We started from a 79-residue minibinder that lay against serine acetyltransferase from Rhodobacterales, presenting its second and third helices to a surface made mostly of loops.

The target sequence: MGSAVPVTLRTPHESPSPSLFEQCVAQANRLRAREPILARVLAPLAEASSLEGMLARHLSAVLHAPGVDIPALSDLFAEVLQTHPSITGAAVADLDAACDRDPACTSPFHALLNFKGFQAVQAHRVAHHLLQDRREDLASWLSNRVSVVLGVDIHPAARLGRGLLIDHGTGVVIGETTVVGDDVSIMQNVTLGGTGNETGDRHPKIAEGVMIGSGAKVLGNVTIGAMSKVAAGSVVLKDVPPNTTVAGIPAEVVRWHAPSQMPSQAMDQQI

The starting binder: SKKYNLDPEELFSDDLDLEELVERAREILKELKERGDQKGIDELSILVYKLIWEKAQSQKIEKKEMMRAFDKFKKYLFN

Backbone model:
């Protein structure tokens, strides 16, 4: 059956590049063949017929609990993802972001399989939809499950843009009224929260392209301006202008930079 | 500076409101773009963002108005 295209004909006729989903299936099959111990993890993913199906199967395997088994949770995820394709579109943007920004991301499938920050964000988008659909207790259950299993605590009401990278993820807390714009990178142990006893709209607003370094705390209804960087370990208590780096406790502006620089892309946590 | 119709130091005038600041910056930006002077564009951009911020803080301008000024300049910068 060797009907490979001859080299002399390849200029006008090239095989199409595989889609992201096709790449993920191919990688799942390669790993499945190489590592029999992972066969039960990988077979459902390799046999999925769409990226939505693959996500539903993987998230349910990661997040299931006694009393909410894999088939039940997979059906819930699949229903939401199929009826709201913008969630899968955002997931694709997040996979692209992971591979573009994190050298440890060897492929989109590697992030899908192993990056708990990616998994937490996709599960959050489902929980957010459930909340908007007035299924508040289920949304809360799912968000708590994400926190317990993945160590990433995102309130279901939080609004997340796309192209997000929550890297490492452990100890991230994102509060109820938080808004995170597109193309933001967030490291481990970051808090986007309130100051303690406020009510209403009380949590941070993170504009596009922002990088928030590990262990930083952004507290209150403060805005982190577009294309800005919050250095690792900083405590931000007031608005941050766009195109700046802030550092320290309390954080202060230490540098202004050109608007063409995108800190979330650079992933540089230093001052 | 004195060689052009527009001088970036005009942006420091205390009498300019945010809208006037952004429109004066646009005129300088247009000239820099026509020359292909990317370094000048970057330097102007840093200055304009900083001036919008500083003026908004010192005059206690509402955040929404400050953000509109940032957005307007961003649109001019990136077309």
């Amino acid at each position: 059956m060797g009907s490979a295209v001859p080299v002399t004909l390849r200029t006008p006729h090239e095989s199409p590049s595989p889609s992201l989903f096709e790449q993920c299936v191919a990688q799942a099959n390669r790993l499945r063949a190489r590592e029999p111990i992972l066969a039960r993890v990988l077979a459902p993913l390799a046999e999925a017929s769409s990226l939505e199906g693959m996500l539903a199967r993987h998230l349910s395997a990661v997040l299931h609990a006694p009393g909410v088994d894999i088939p039940a949770l997979s059906d819930l995820f699949a229903e939401v993802l199929q009826t709201h394709p913008s969630i899968t579109g955002a997931a694709v943007a997040d996979l692209d972001a992971a591979c573009d920004r994190d050298p440890a991301c060897t492929s989109p499938f590697h992030a899908l399989l192993n990056f708990k920050g990616f998994q937490a964000v996709q599960a959050h988008r489902v929980a957010h939809h459930l909340l908007q659909d007035r299924r508040e207790d289920l949304a809360s259950w799912l968000s708590n499950r994400v926190s317990v299993v993945l160590g990433v605590d995102i309130h279901p009401a939080a609004r997340l843009g796309r192209g997000l990278l929550i890297d490492h993820g452990t100890g991230v807390v994102i509060g109820e009224t938080t808004v995170v714009g597109d193309d933001v990178s967030i490291m481990q142990n970051v808090t986007l929260g309130g100051t303690g006893n406020e009510t209403g709209d009380r949590h941070p607003k993170i504009a596009e392209g922002v990088m928030i370094g590990s262990g930083a705390k952004v507290l209150g209804n403060v805005t982190i301006g577009a294309m800005s960087k919050v250095a690792a370990g900083s405590v931000v208590l007031k608005d941050v202008p766009p195109n700046t780096t802030v550092a320290g406790i309390p954080a202060e502006v230490v540098r202004w930079h050109a608007p063409s620089q995108m800190p979330s892309q650079a992933m540089d946590q230093q001052i | 500076s004195k060689k052009y119709n527009l001088d970036p130091e005009e942006l420091f005038s205390d009498d300019l409101d945010l809208e006037e600041l952004v429109e004066r910056a646009r005129e300088i930006l247009k000239e820099l773009k026509e020359r292909g002077d990317q370094k000048g564009i970057d330097e102007l951009s840093i200055l304009v963002y900083k001036l919008i911020w500083e003026k908004a803080q010192s005059q206690k301008i509402e955040k929404k108005e400050m953000m509109r000024a940032f957005d307007k300049f961003k649109k001019y910068l990136f077309n």

Along binder helix 2, D42, S45 and I46 covered the target's H257 to P259 stretch, and Y49 reached target P242, N243 and P259. Binder K50 and W53 met the target's strand residue W256, with W53 extending over target D239 to P241. From helix 3, F70 rested on target P242, and L77 and F78 on target P259. Binder K63 and K74 formed salt bridges with target D239 and E208, respectively, and K63 also hydrogen-bonded to target T223.

None of these binders was made or assayed, so every structure and binding effect is a prediction.

## Round 1: position 74

The replacement K74->R, on helix 3, came out behind in the prediction. Arginine kept the salt bridge to target E208, and binder K63 even gained packing against target D239, so the contacts did not explain the setback.

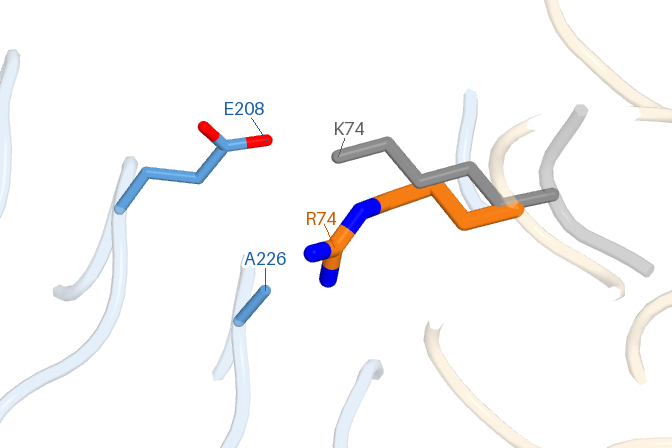
K74->R, with the old side chain in gray, the new one in orange, and target E208 and A226 in blue. The close-ups each come from a single predicted structure, whose polar contacts are dashed; a bond that most other predictions lack is treated as absent in the text.

## Round 2: position 45

On helix 2, S45->I was predicted to impair binding severely. The small serine had sat against target P259, whereas with isoleucine the binder could not be placed reliably. A branched side chain may have been too bulky so close to the proline ring.

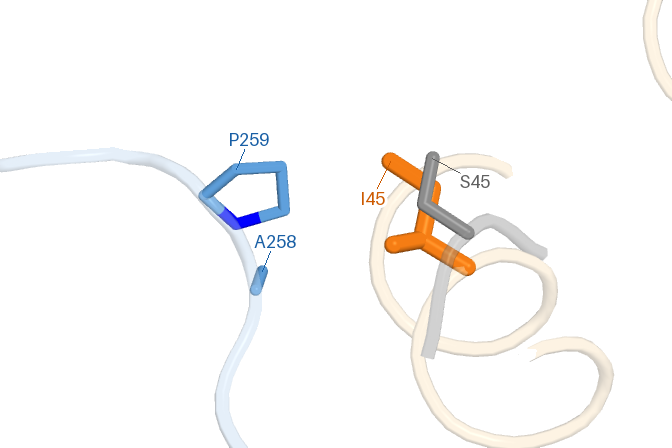
S45->I beside target A258 and P259.

## Round 3: position 9

E9->D, in a binder loop, left predicted binding essentially unchanged. Neither acid made lasting contact with the target, so shortening the side chain presumably mattered little. The parent sequence, our best so far, kept E9.

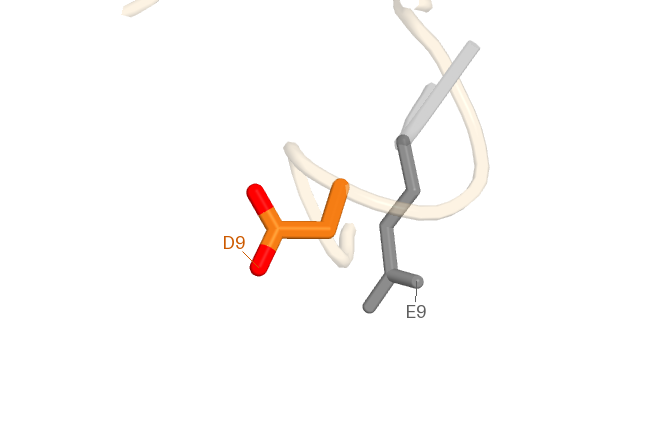
E9->D, with no target residue near enough to draw.

## Round 4: position 70

With F70->P, the design fell far behind in the prediction. Phenylalanine had rested on target P242, and the variant had no dependable binding arrangement. Proline removes the aromatic surface and tends to disrupt helices, so both that contact and helix 3 may have suffered.

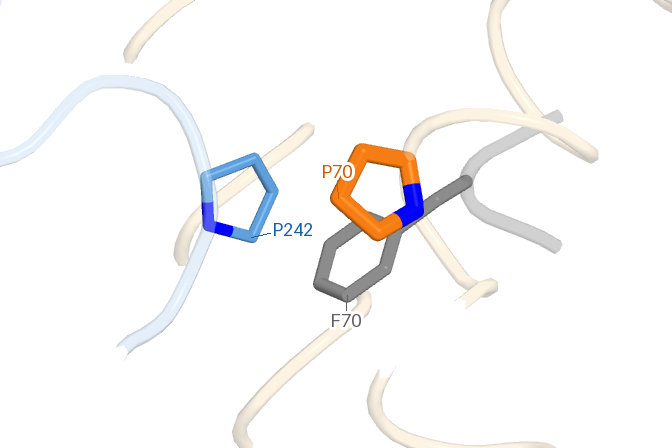
F70->P near target P242, with the variant laid onto the earlier design's pose.

## Round 5: positions 49 and 77

Together, Y49->F and L77->E were predicted to impair binding greatly. Tyrosine had touched target P242, N243 and P259, and leucine also lay on P259; afterward, the binder's placement was uncertain. Losing the hydroxyl or bringing a charge against proline could have been costly, but this round could not separate the two.

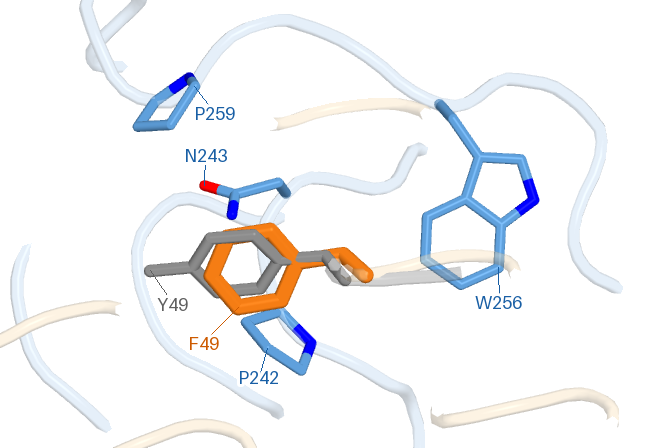
Y49->F among target P242, N243, W256 and P259.

## Round 6: position 42

The prediction put D42->I, on helix 2, behind the parent sequence. Aspartate had fitted against target A258, which isoleucine only grazed. A hydrophobic group might seem a natural partner for alanine, but shape apparently mattered more here.

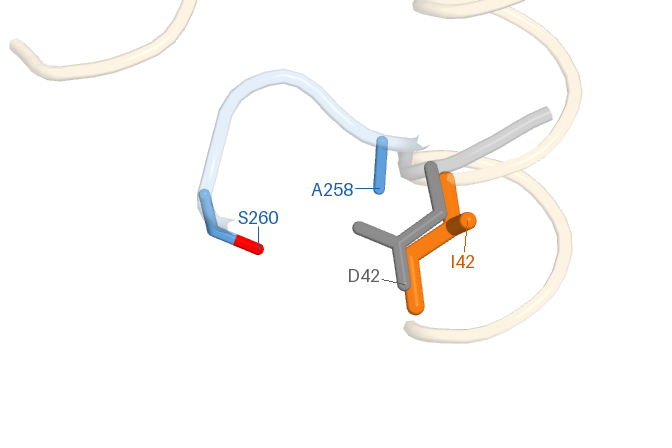
D42->I near target A258 and S260.

## Round 7: position 45

S45->H was predicted to impair binding. Histidine still met target P259, as serine had, but binder Y49 and L77 both lost contact with that proline. As with isoleucine, crowding was a plausible cause: a larger residue may have held its neighbors away from the target.

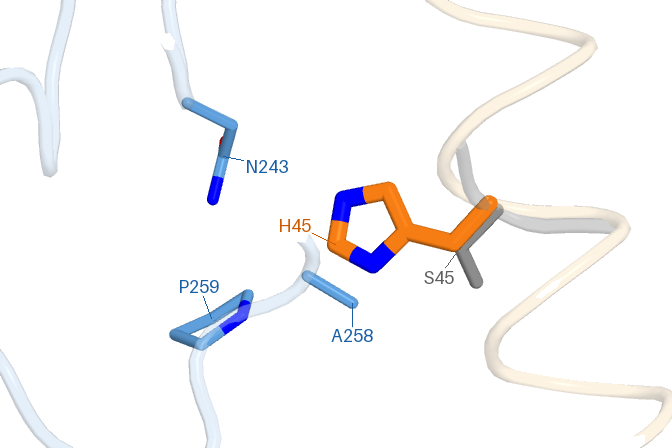
S45->H with target N243, A258 and P259.

## Round 8: positions 42 and 46

The helix 2 pair D42->F and I46->K came out far behind in the prediction. Both original residues had touched target A258, with I46 also against target H257, and no convincing complex remained. Added bulk at 42 or a partly buried charge at 46 might have been responsible.

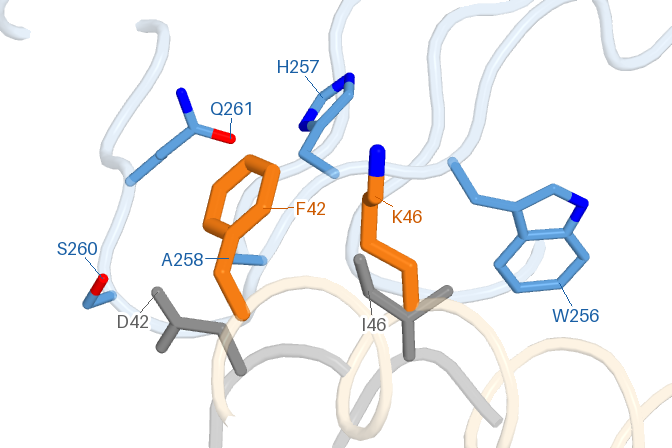
I46->K and D42->F near target W256, H257, A258, S260 and Q261.

## Round 9: position 67

On helix 3, M67->F was predicted to improve binding. Methionine had made no consistent target contact, while phenylalanine settled against target T223 and D239. Its neighbors gained too: binder K63 added a hydrogen bond to the backbone of target N221 and packing against D239, and binder F70 reached target P241. The rigid ring probably filled space that flexible methionine had left open, seating the helix more closely. F67 joined the parent sequence.

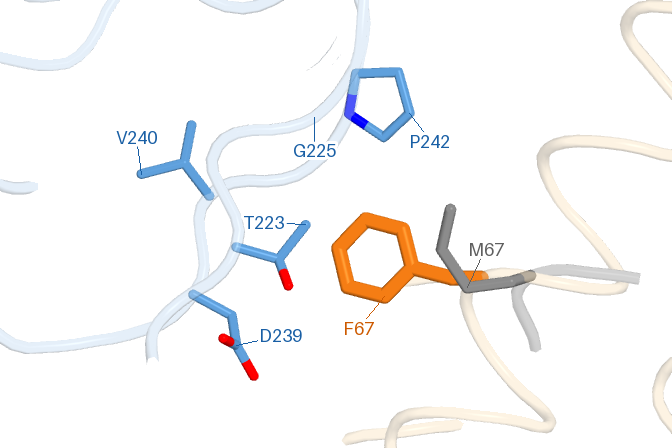
M67->F with target T223, G225, D239, V240 and P242.

## Round 10: positions 49 and 50

Combining Y49->W with K50->M left the design behind the new parent sequence in the prediction. Tyrosine by then touched target P242, N243, W256 and P259, and tryptophan kept all but P242. Methionine lay on target W256 as lysine had. Binder D42 gained target P259 and binder I46 gained W256, while binder F78 lost P259. These mixed shifts gave no clear explanation and singled out neither replacement.

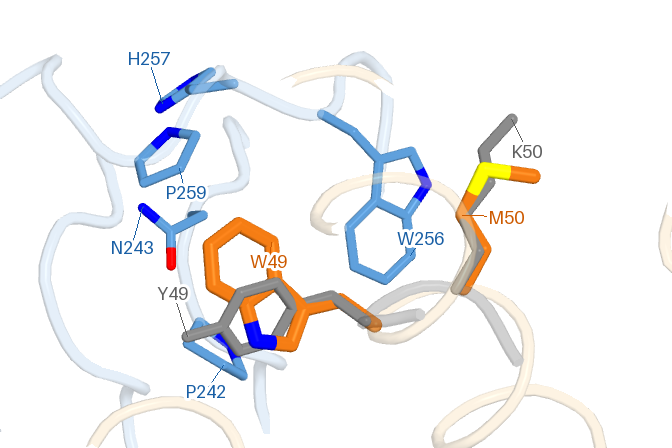
Y49->W and K50->M among target P242, N243, W256, H257 and P259.

## Round 11: positions 49 and 67

Y49->F with F67->M was predicted to impair binding sharply. No trustworthy arrangement replaced the contacts of binder Y49 around target N243, or of binder F67 with target T223 and D239. Restoring methionine presumably surrendered the earlier gain. Yet this variant differed from the starting design only at 49, which suggested that losing the tyrosine hydroxyl also hurt.

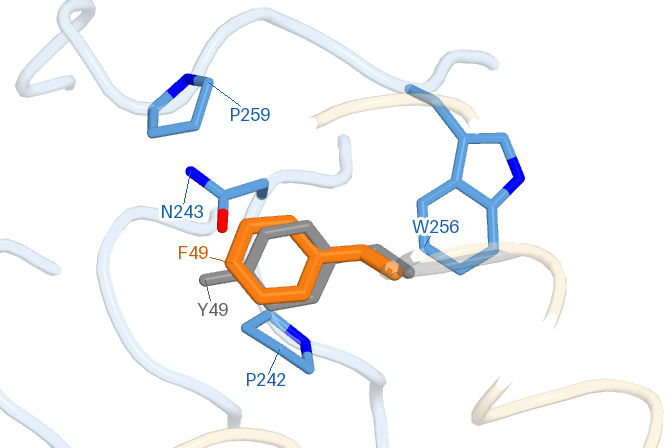
Y49->F beside target P242, N243, W256 and P259.

## Round 12: position 53

W53->I, on helix 2, landed far behind in the prediction. Tryptophan had spanned target D239, P241 and W256, and without it the binder's position was unresolved. Isoleucine was probably too short to bridge loop and strand as the broad indole ring had.

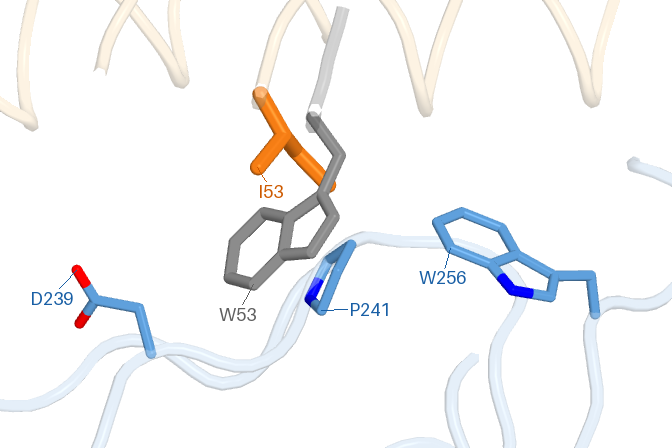
W53->I facing target D239, P241 and W256.

## Round 13: positions 45 and 67

The replacements S45->K and F67->Q were predicted to impair binding heavily. Serine had lain against target P259 and phenylalanine against target T223 and D239, but the variant's contacts could not be assigned with confidence. Lysine may have crowded the proline, and glutamine may have lacked the necessary packing surface; their shares remained unknown.

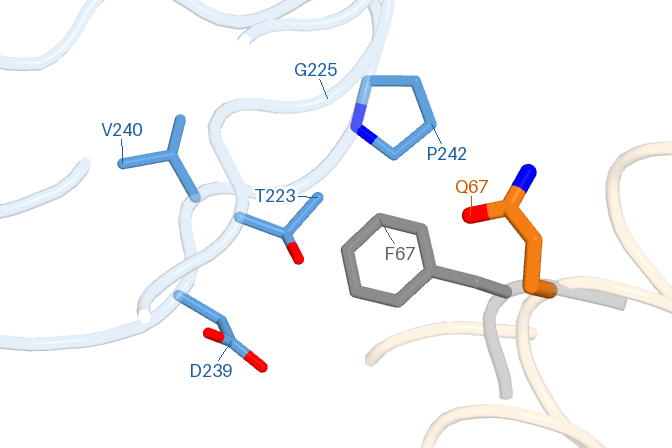
F67->Q near target T223, G225, D239, V240 and P242.

## Round 14: positions 70 and 77

On helix 3, F70->I plus L77->M came out far behind in the prediction. F70 had covered target P241 and P242, and L77 target P259. Both positions stayed hydrophobic, yet no reliable complex emerged, suggesting that at least one required a particular shape.

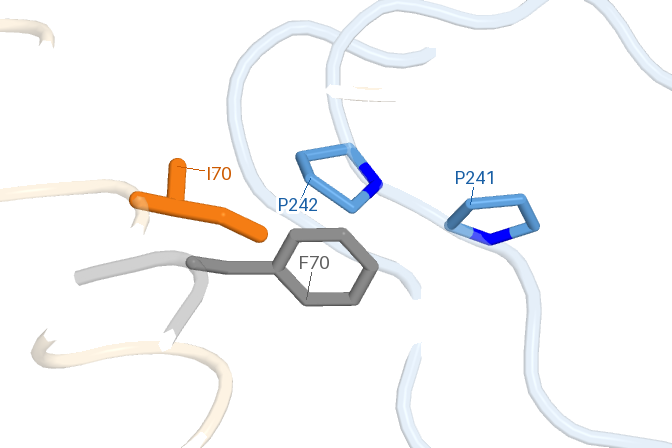
F70->I beside target P241 and P242.

## Round 15: positions 49 and 75

Y49->N together with K75->E came out ahead in the prediction. Asparagine gave up tyrosine's contacts with target P242 and P259, stayed against W256, and formed a hydrogen bond to target N243. Binder F78 also lost P259. Position 75, on helix 3, had no persistent target contact before or after. The new hydrogen bond was a plausible explanation, although the charge reversal could have acted indirectly, and neither replacement was tried alone. Both entered the parent sequence.

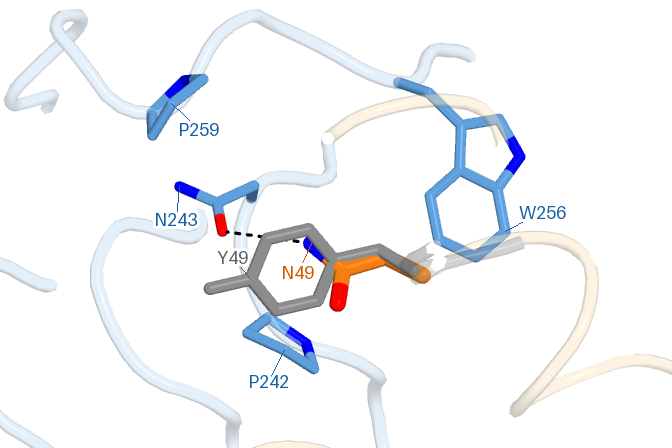
Y49->N among target P242, N243, W256 and P259.

## Round 16: position 67

F67->L was predicted to impair binding. Where phenylalanine had pressed against target T223 and D239, leucine merely brushed T223. The smaller side chain apparently lacked the ring's reach and flat face, and F67 stayed.

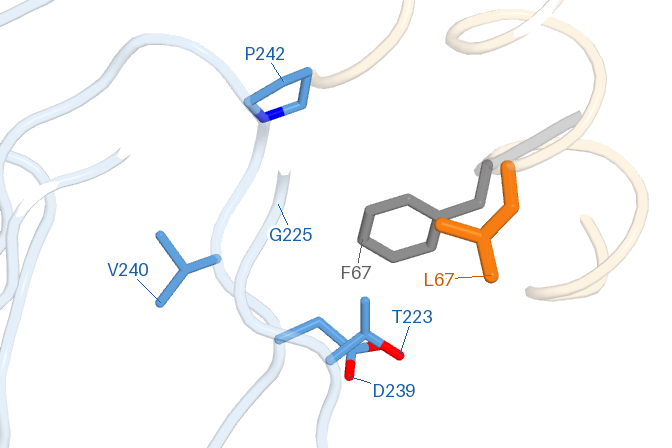
F67->L with target T223, G225, D239, V240 and P242.

## The resulting design

The best design, from round 15, carried M67->F, Y49->N and K75->E, and came out far ahead of the start in the prediction, with a confidently modelled interface.

Its sequence: SKKYNLDPEELFSDDLDLEELVERAREILKELKERGDQKGIDELSILVNKLIWEKAQSQKIEKKEMFRAFDKFKEYLFN

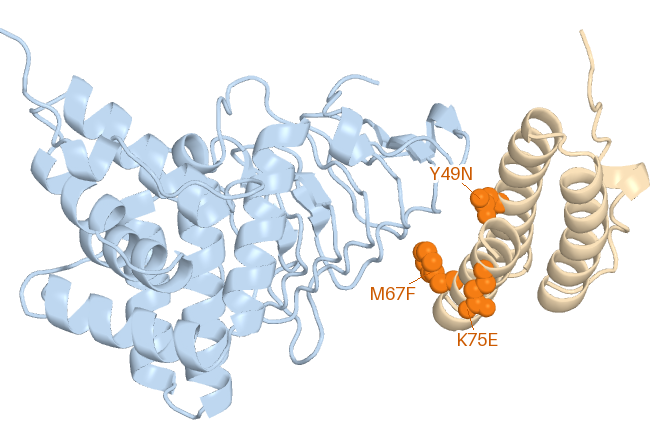
The whole final complex, with the target in pale blue, the binder in pale orange, and side chains that differ from the start as orange spheres.

So what did this target want? On binder helix 3, the predictions favored an aromatic ring at 67, against target T223 and D239, over methionine or leucine. Around it, the best design retained F70 on target P241 and P242, L77 on target P259, and lysines at 63 and 74 opposite target D239 and E208.

On helix 2, they favored a broad tryptophan at 53, a small serine at 45 and aspartate over isoleucine at 42, with binder I46 and K50 covering target W256 to A258. At 49, they preferred asparagine hydrogen-bonded to target N243, at least in the company of binder E75.

The predictions argued against bulk at 45, shrinking 53 or 67, proline at 70 and arginine at 74, while phenylalanine and tryptophan at 49 fared poorly in every pairing tried. Overall, they favored rings where there was room to pack, and compact polar side chains beside the target's N243 and P259.